Designing a minibinder against Pseudomonas FlgN

The target is the flagellar biosynthesis protein FlgN from Pseudomonas: MPNATLLDITRHDIDLSEQLLALIEQEFQALSERQLERLESLLDTKQILLKQLDQHAQQRTALLQAHGLQVDLQGLQAYASRQPDGEELLAASNQLAQLMEQCKIRNVRNGQIIQANRFVVGKLLNVLQGTSAPTLYNRRGSQTGGGYQRPLSSA

The starting binder has 63 residues: MIIFESEEDKKKEKERYKKIMEMWDLQPFFNNYLNGDDEELDDISDEEFEKKKKRLKELLKSI

The two are predicted to dock like this:
């Protein structure tokens, strides 16, 4: 039965990673513009891409192990030295690594937006700790309950 | 290795996004209150105000 070569898998991962990078950028914009429906739609596509990339990573690991090679760059280089397409494989593998690094960097940026918001909310809640709920007293100076004053100062 | 997601995992992440958005919607309410631009706050009860504050705290912990 014919099987995809490691070069074929790597080239497919380059395409998947380019799609993931574009998707992470769209996710950034949806986070920045607070577009919930867009974020939910992007999540569905993101999970499909990540599944395929993970399946290919498992295939790569299994291939190197089946050849008695380390599952790292050295093992890949040794495998490539045995192949007629070894130079292409190493070039594609380097391109994939660069794309995956870009995806990581862009994903960290998206995480930073969420963390910055959590920090702001935390500060907001700290400020609110020292405040009472607004009275039913409206902005025109009327008091609910017949003129009772606020019982204590905040200090 | 990336662990593959089930439909249950996908549903959990969508709920996480909804919580983040709810937190973002609540921030202007409290920012306006603190800044004194609170015309929308004139009709809110003390109980409803405390409920929104409690919800914001819950959202922060859950994200």
């Amino acid at each position: 039965m014919p099987n995809a070569t490691l070069l074929d898998i790597t080239r497919h991962d380059i395409d998947l990673s380019e799609q993931l990078l574009a998707l992470i950028e769209q996710e950034f914009q949806a986070l920045s513009e607070r577009q919930l429906e867009r974020l939910e739609s992007l999540l569905d596509t993101k999970q499909i891409l990540l599944k395929q990339l993970d399946q290919h990573a498992q295939q790569r690991t299994a291939l190197l192990q089946a050849h008695g090679l380390q599952v790292d760059l050295q093992g890949l280089q040794a495998y490539a030295s045995r192949q007629p397409d070894g130079e292409e494989l190493l070039a594609a593998s380097n391109q994939l690594a660069q794309l995956m690094e870009q995806c990581k960097i862009r994903n960290v940026r998206n995480g930073q937006i969420i963390q910055a918001n959590r920090f702001v909310v935390g500060k907001l809640l700290n400020v609110l700790q020292g405040t009472s709920a607004p009275t039913l007293y409206n902005r025109r100076g009327s008091q609910t309950g017949g003129g009772y004053q606020r019982p204590l100062s905040s200090a | 290795m990336i662990i593959f997601e089930s439909e249950e995992d996908k549903k959990k992440e969508k709920e996480r996004y909804k919580k983040i958005m709810e937190m973002w919607d609540l921030q202007p309410f409290f920012n306006n209150y603190l800044n004194g631009d609170d015309e929308e706050l004139d009709d809110i009860s003390d109980e409803e105000f405390e409920k929104k504050k409690k919800r914001l705290k819950e959202l922060l912990k859950s994200i």

The site is mostly helical. The binder's first helix runs past target L31, L36, L39 and L43, a nonpolar patch bordered by the charged R34, E40 and D44. Together with the third helix, it also covers a stretch of the target containing I114, V121, L124, L125 and L128, beside a loop carrying A133 and P134. Nothing here was measured: all structures and binding effects are computational predictions. Each mutant is made from the current lead, the best design so far, and compared with it.

The first mutant is F49A, at a third-helix phenylalanine that rests against target A133 and P134. It ranks lower than the start, and the binder can no longer be placed reliably. Alanine probably leaves a gap where the ring met the target loop, though the ring may also support the binder's own fold.

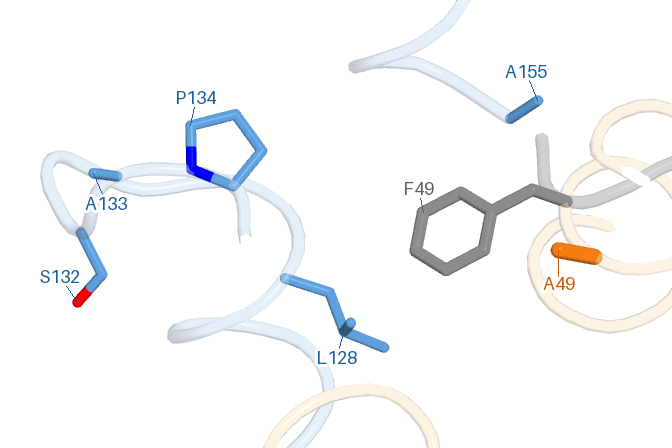
F49A near target A133 and P134, with the old side chain gray, the new one orange and target residues blue. Each close-up shows one of several predicted models, with close polar atoms joined by dashes; the text goes by what most predictions agree on, which may be fewer bonds.

W24Y+K53A changes a tryptophan lying against target L31 and R34, and a lysine that touches target L128 and hydrogen-bonds to its backbone. The pair is predicted to be harmful. No dependable complex emerges; both edits shrink a contacting side chain, and either could be responsible.

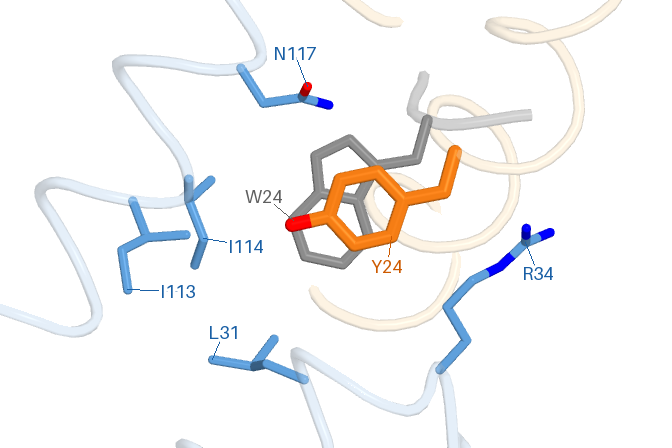
W24Y with target L31, R34 and N117.

K18R replaces a first-helix lysine that only grazes target E40. This mutant ranks higher and becomes the current lead. The arginine forms a salt bridge with E40 and lies against target L36, probably thanks to its longer reach and broad charged group. The binder also shifts: its K10 gains a salt bridge to target D44 and a hydrogen bond to Q47, while its M21 leaves target L39.

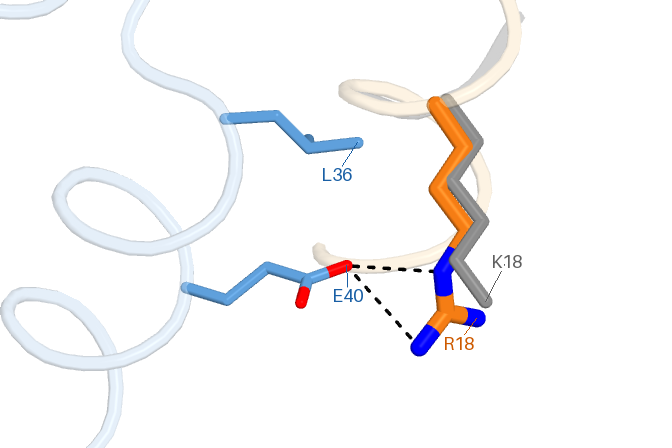
K18R beside target L36 and E40.

In Q27R+L60G, the original glutamine hydrogen-bonds to target N117 and touches V121, while the leucine covers target R118, V121 and L125. The result is computed to be strongly unfavorable, with no trustworthy binding arrangement. Glycine removes a nonpolar side chain and tends to weaken helices, making L60G a plausible cause, but the arginine may contribute.

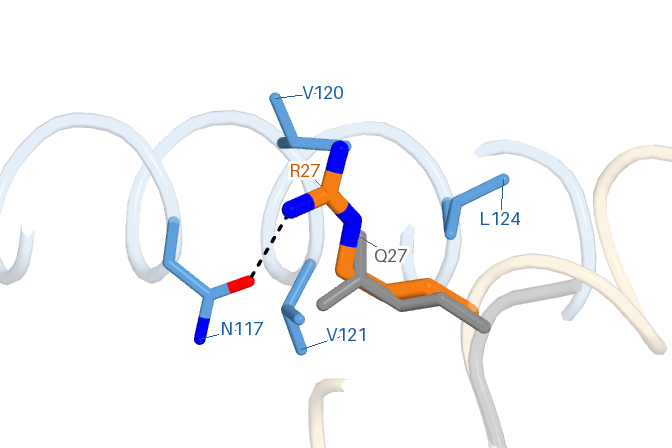
Q27R among target N117, V120, V121 and L124.

W24M+Q27K edits two residues that both hydrogen-bond to target N117 in the current lead, where the tryptophan also touches target L31 and R34. The combination is predicted to be helpful, and both edits carry forward. Binder M24 contacts target R34 and N117, with a backbone hydrogen bond to R34. Binder K27 keeps the N117 bond and lies along target V120 and V121. Nearby, binder M21 gains target L31 and binder M23 gains N117 and R118, although binder F30 loses target L124. Flexible side chains may let the helix settle more closely, but neither edit can be credited alone.

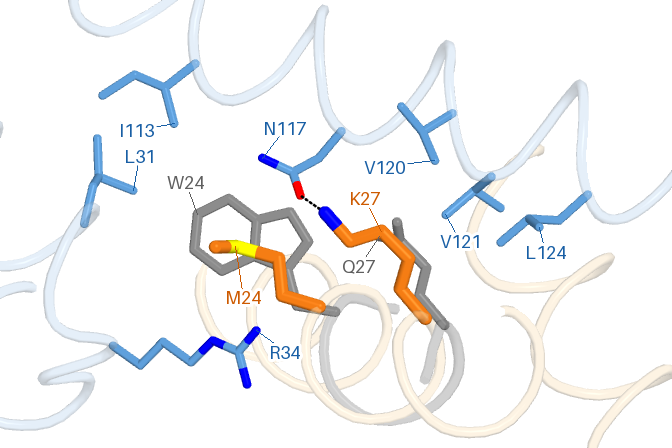
W24M+Q27K with target R34, N117, V120 and V121.

I2M+I20E alters one isoleucine that brushes target L50 and another that sits against target I114. It ranks lower. Binder M2 finds no lasting contact, while E20 keeps I114 and adds a salt bridge to target R118. Meanwhile, binder M23 loses target N117 and binder N31 loses target L124. The new charge pair apparently does not repay the packing lost elsewhere.

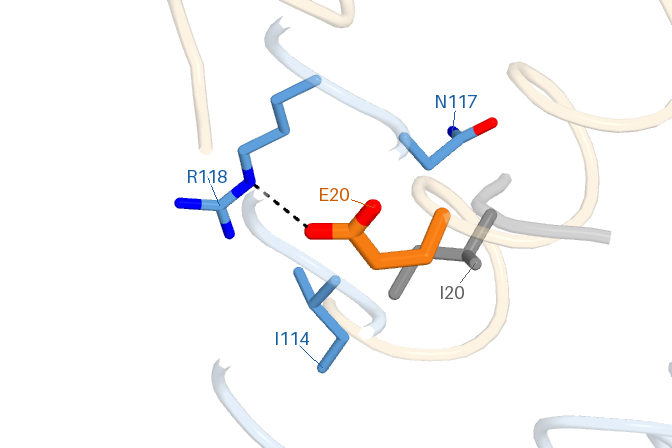
I20E near target I114, N117 and R118.

L34P puts proline late in the first helix, where leucine meets target L124, V127 and L128. The edit is predicted to be very harmful, and the binder's placement becomes uncertain. Proline cannot donate a backbone hydrogen bond, so it likely distorts the helix as well as giving up leucine's packing.

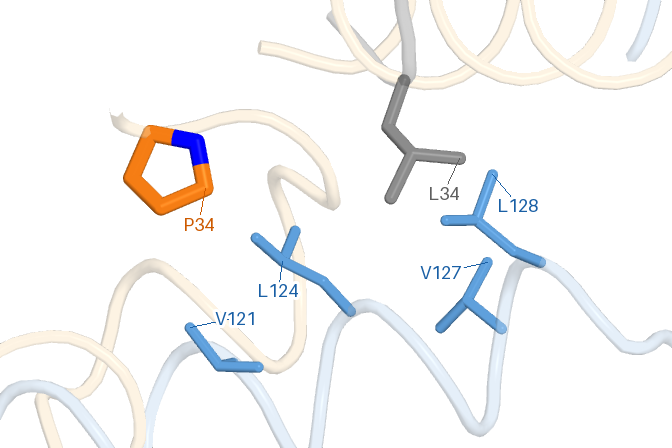
L34P laid onto the current lead's pose, with target L124, V127 and L128.

E13D+L34I+D38L changes that same leucine, a glutamate touching target L43, and a loop aspartate that skims target Q149. Together they are predicted to be harmless, with no real gain, so the current lead stays. Binder D13 and I34 keep their predecessors' partners, and L38 only grazes target R140. Isoleucine seems to supply the nonpolar bulk that position 34 needs.

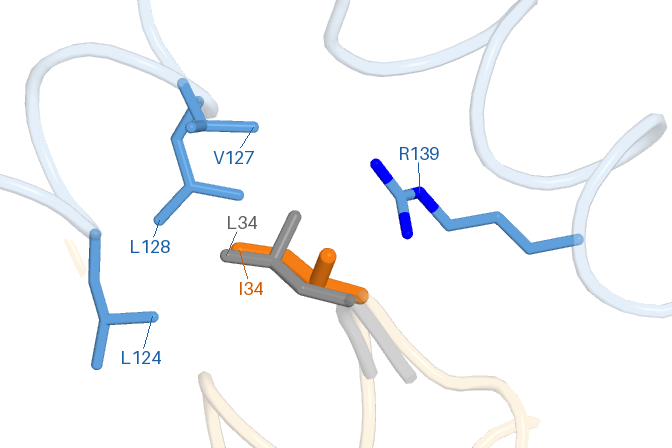
L34I with target L124, V127 and L128, the old binder laid onto the new pose.

K14Q+L34K+K57Y edits the leucine again, plus a lysine that touches target E40 and pairs with D44, and another lying on target L125. This mutant ranks far lower. Binder Q14 touches target L43 but has no salt bridge, K34 loses target L128, and Y57 keeps L125. A charge on the nonpolar patch is a likely cost, though it cannot be separated from the other edits.

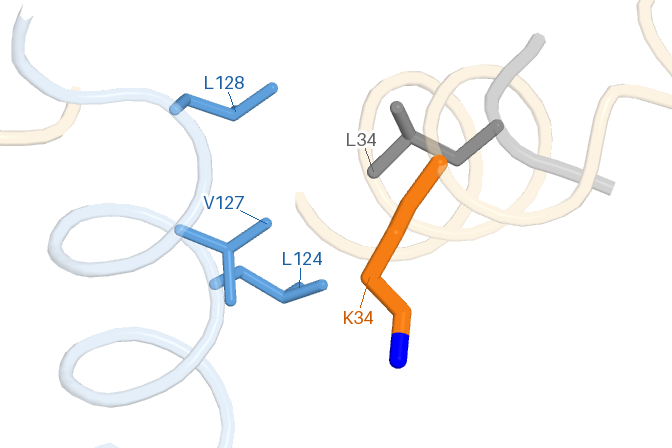
L34K against target L124, V127 and L128.

F4H replaces a loop phenylalanine that, in the current lead, touches target L43 and Q47 and makes a backbone hydrogen bond to Q47. The ranking is about the same, and the edit is not kept. Histidine has no persistent target contact, suggesting that these peripheral interactions contribute little.

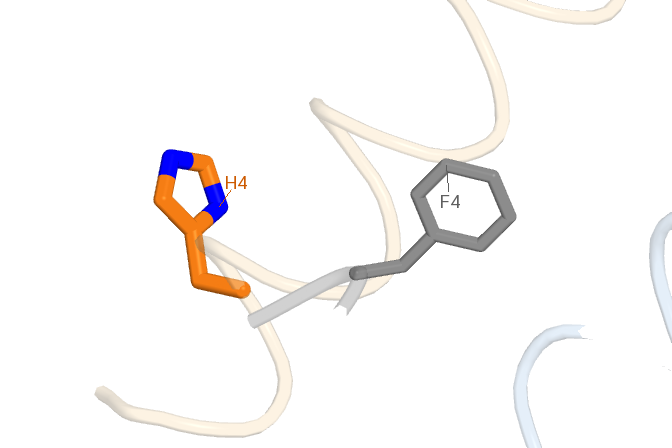
F4H, the old binder laid onto the new pose, with no target residue close enough to draw.

M21D changes a methionine nestled among target L31, R34 and L36. It is computed to be unfavorable. Aspartate gains a salt bridge and a backbone hydrogen bond to R34, but gives up the leucines. This single edit suggests that nonpolar coverage matters more at binder position 21 than pairing with the neighboring charge.

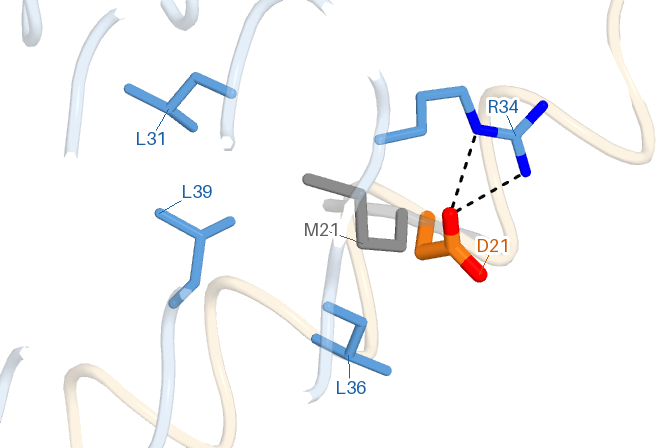
M21D among target L31, R34, L36 and L39.

E13K+I20L+D38P alters the binder's contacts with target L43 and I114, along with the loop residue near target Q149. The prediction is that it is very harmful. With no reliable complex to inspect, contacts cannot explain whether the charge reversal, the different branching or the proline is responsible.

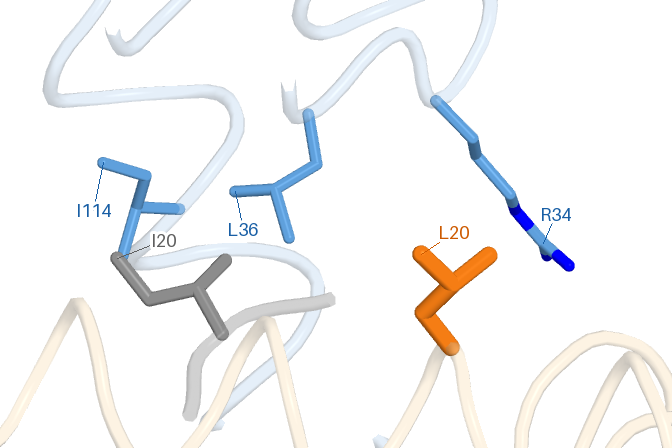
I20L laid onto the current lead's pose, with target R34, L36 and I114.

R18K+M21F+K57E reverts the arginine paired with target E40, swaps the methionine beside target L31 and L36, and reverses the charge next to target L125. It ranks much lower and has no well-defined placement. Undoing K18R probably costs something, and a rigid ring may fit poorly at position 21, but the individual effects are unresolved.

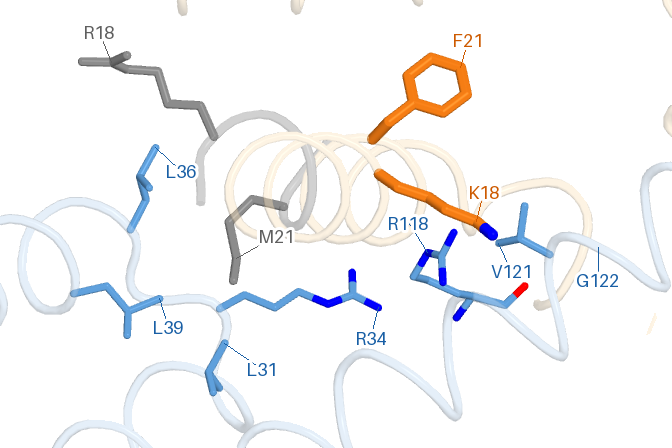
R18K+M21F laid onto the current lead's pose, with target L31, R34, L36 and L39.

R18D changes only the arginine that contacts target L36 and E40. The edit is computed to be highly unfavorable. Aspartate puts a negative charge close to E40, and binder K10 and K14 lose contacts too. Repulsion in place of attraction is the likely reason, consistent with the earlier gain from arginine.

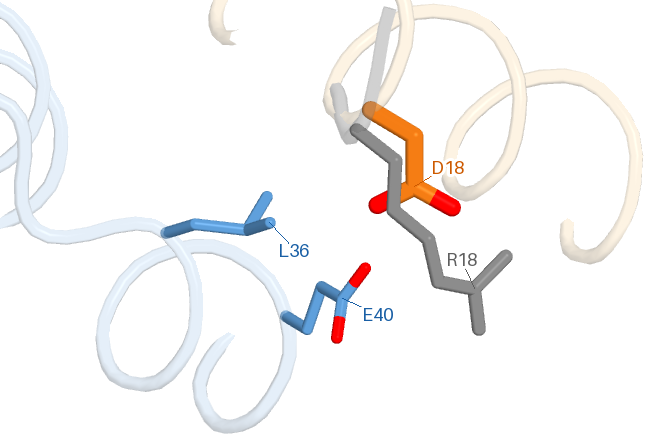
R18D beside target L36 and E40.

P28D+N31I+K57E replaces a helical proline that scarcely reaches target R34, an asparagine on target L124, and the lysine on target L125. It ranks higher, and all three edits enter the current lead. Binder D28 forms a salt bridge with R34, I31 offers L124 a nonpolar partner, and E57 still touches L125. Removing proline may also steady the helix. There are tradeoffs: binder K27 now lies near the like-charged R34, binder K14 loses its bridge to target D44, and binder L34 leaves L124. No edit is isolated, but K57E, earlier part of a much lower-ranking mutant, is evidently acceptable in this combination.

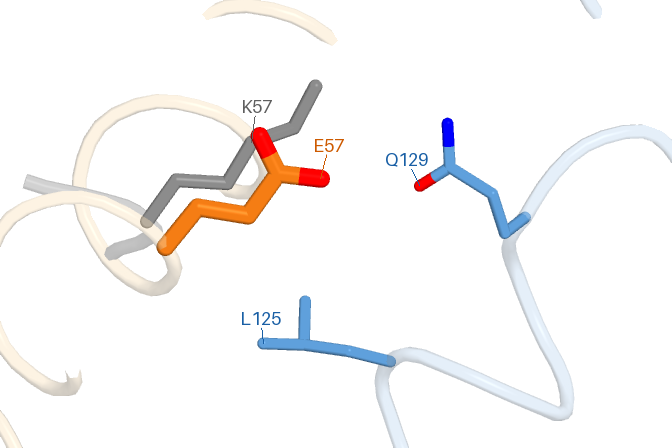
K57E near target L125 and Q129.

E5G+E13Q removes the charge from a loop glutamate with no regular partner and from the glutamate against target L43. The pair is computed to be about neutral and is not carried forward. Binder G5 brushes target Q47 and Q13 keeps L43, so that contact does not appear to need an acid.

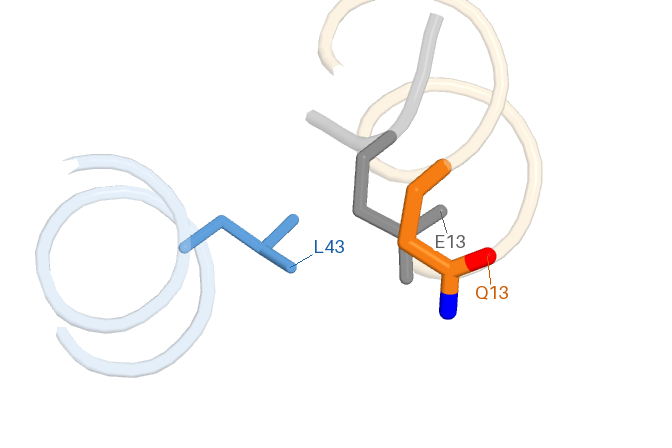
E13Q next to target L43.

S6H+N35L changes a serine at the fringe of target Q47 and an asparagine without a stable target contact. It ranks about level with the current lead, which stays. Binder H6 meets target Q47 and K51 and makes a backbone hydrogen bond to Q47, while L35 remains unengaged. Those additions may be offset by binder Y17 losing target E40 and binder M24 losing target L31.

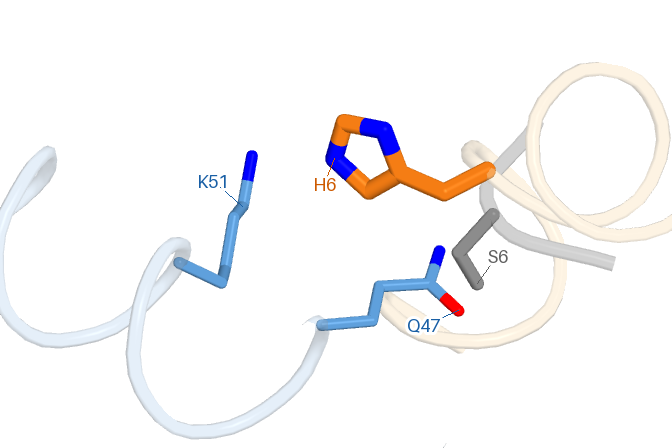
S6H with target Q47 and K51.

M21R+L34Y replaces the methionine on target L31, R34 and L36, and the leucine now resting on target L128. This mutant is predicted to be strongly harmful. Binder R21 retains only L36, while Y34 touches target L128 and L152. Reduced packing and a positive charge near target R34 could explain it, although tyrosine's bulk may also matter.

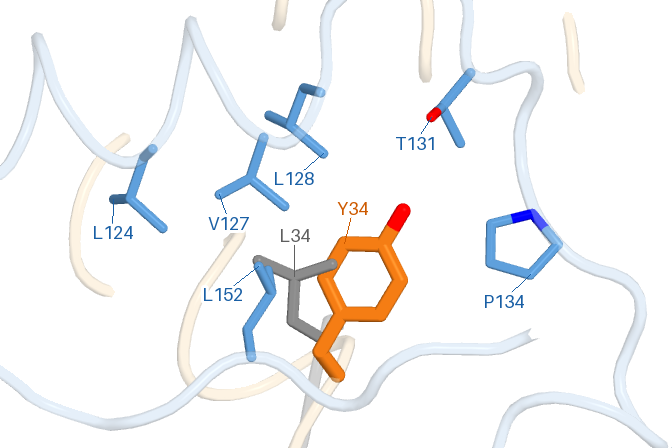
L34Y with target L124, V127, L128 and L152.

The best design overall carries K18R+W24M+Q27K+P28D+N31I+K57E. It ranks far higher than the start, and its interface is predicted with confidence.

Its sequence is: MIIFESEEDKKKEKERYRKIMEMMDLKDFFINYLNGDDEELDDISDEEFEKKKKRLEELLKSI

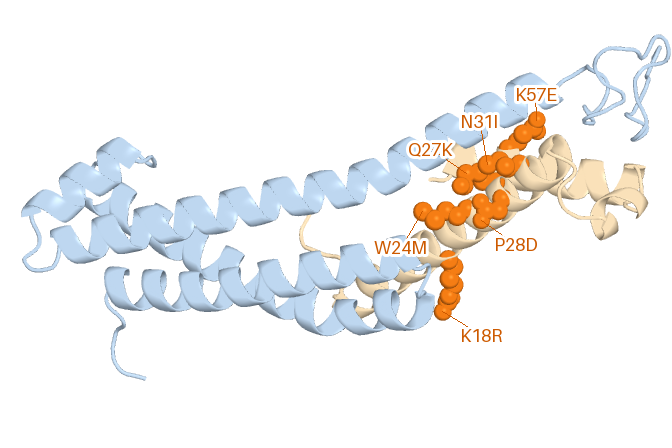
The final complex, with the target pale blue, the binder pale orange and side chains that differ from the start as orange spheres.

The predictions favor a binder that covers both nonpolar patches and matches the charges at their edges. On the first patch, the clearest preferences are arginine at binder position 18, reaching target E40, and methionine at 21, spanning target L31 and L36. Binder Y17 covers target L39 and L43, binder K10 pairs with target D44, and binder D25 and D28 pair with target R34. Binder M24 and K27, favored as a pair, engage target N117.

On the second patch, the favored design puts nonpolar binder residues I20, M23, F30, I31, L34, L56 and L60 along the target helix from I114 to L128, with isoleucine also tolerated at 34. Binder positions 4, 5, 6 and 35 accept the edits tried without benefit, as does 13 with aspartate or glutamine.

The predictions argue against aspartate at binder 18 or 21, proline at 34 and, at least in the starting design, alanine at 49. Combined edits give more tentative warnings against glutamate at 20, arginine or phenylalanine at 21, lysine or tyrosine at 34, and glycine at 60. Overall, they favor a new salt bridge when it leaves the surrounding nonpolar packing largely intact.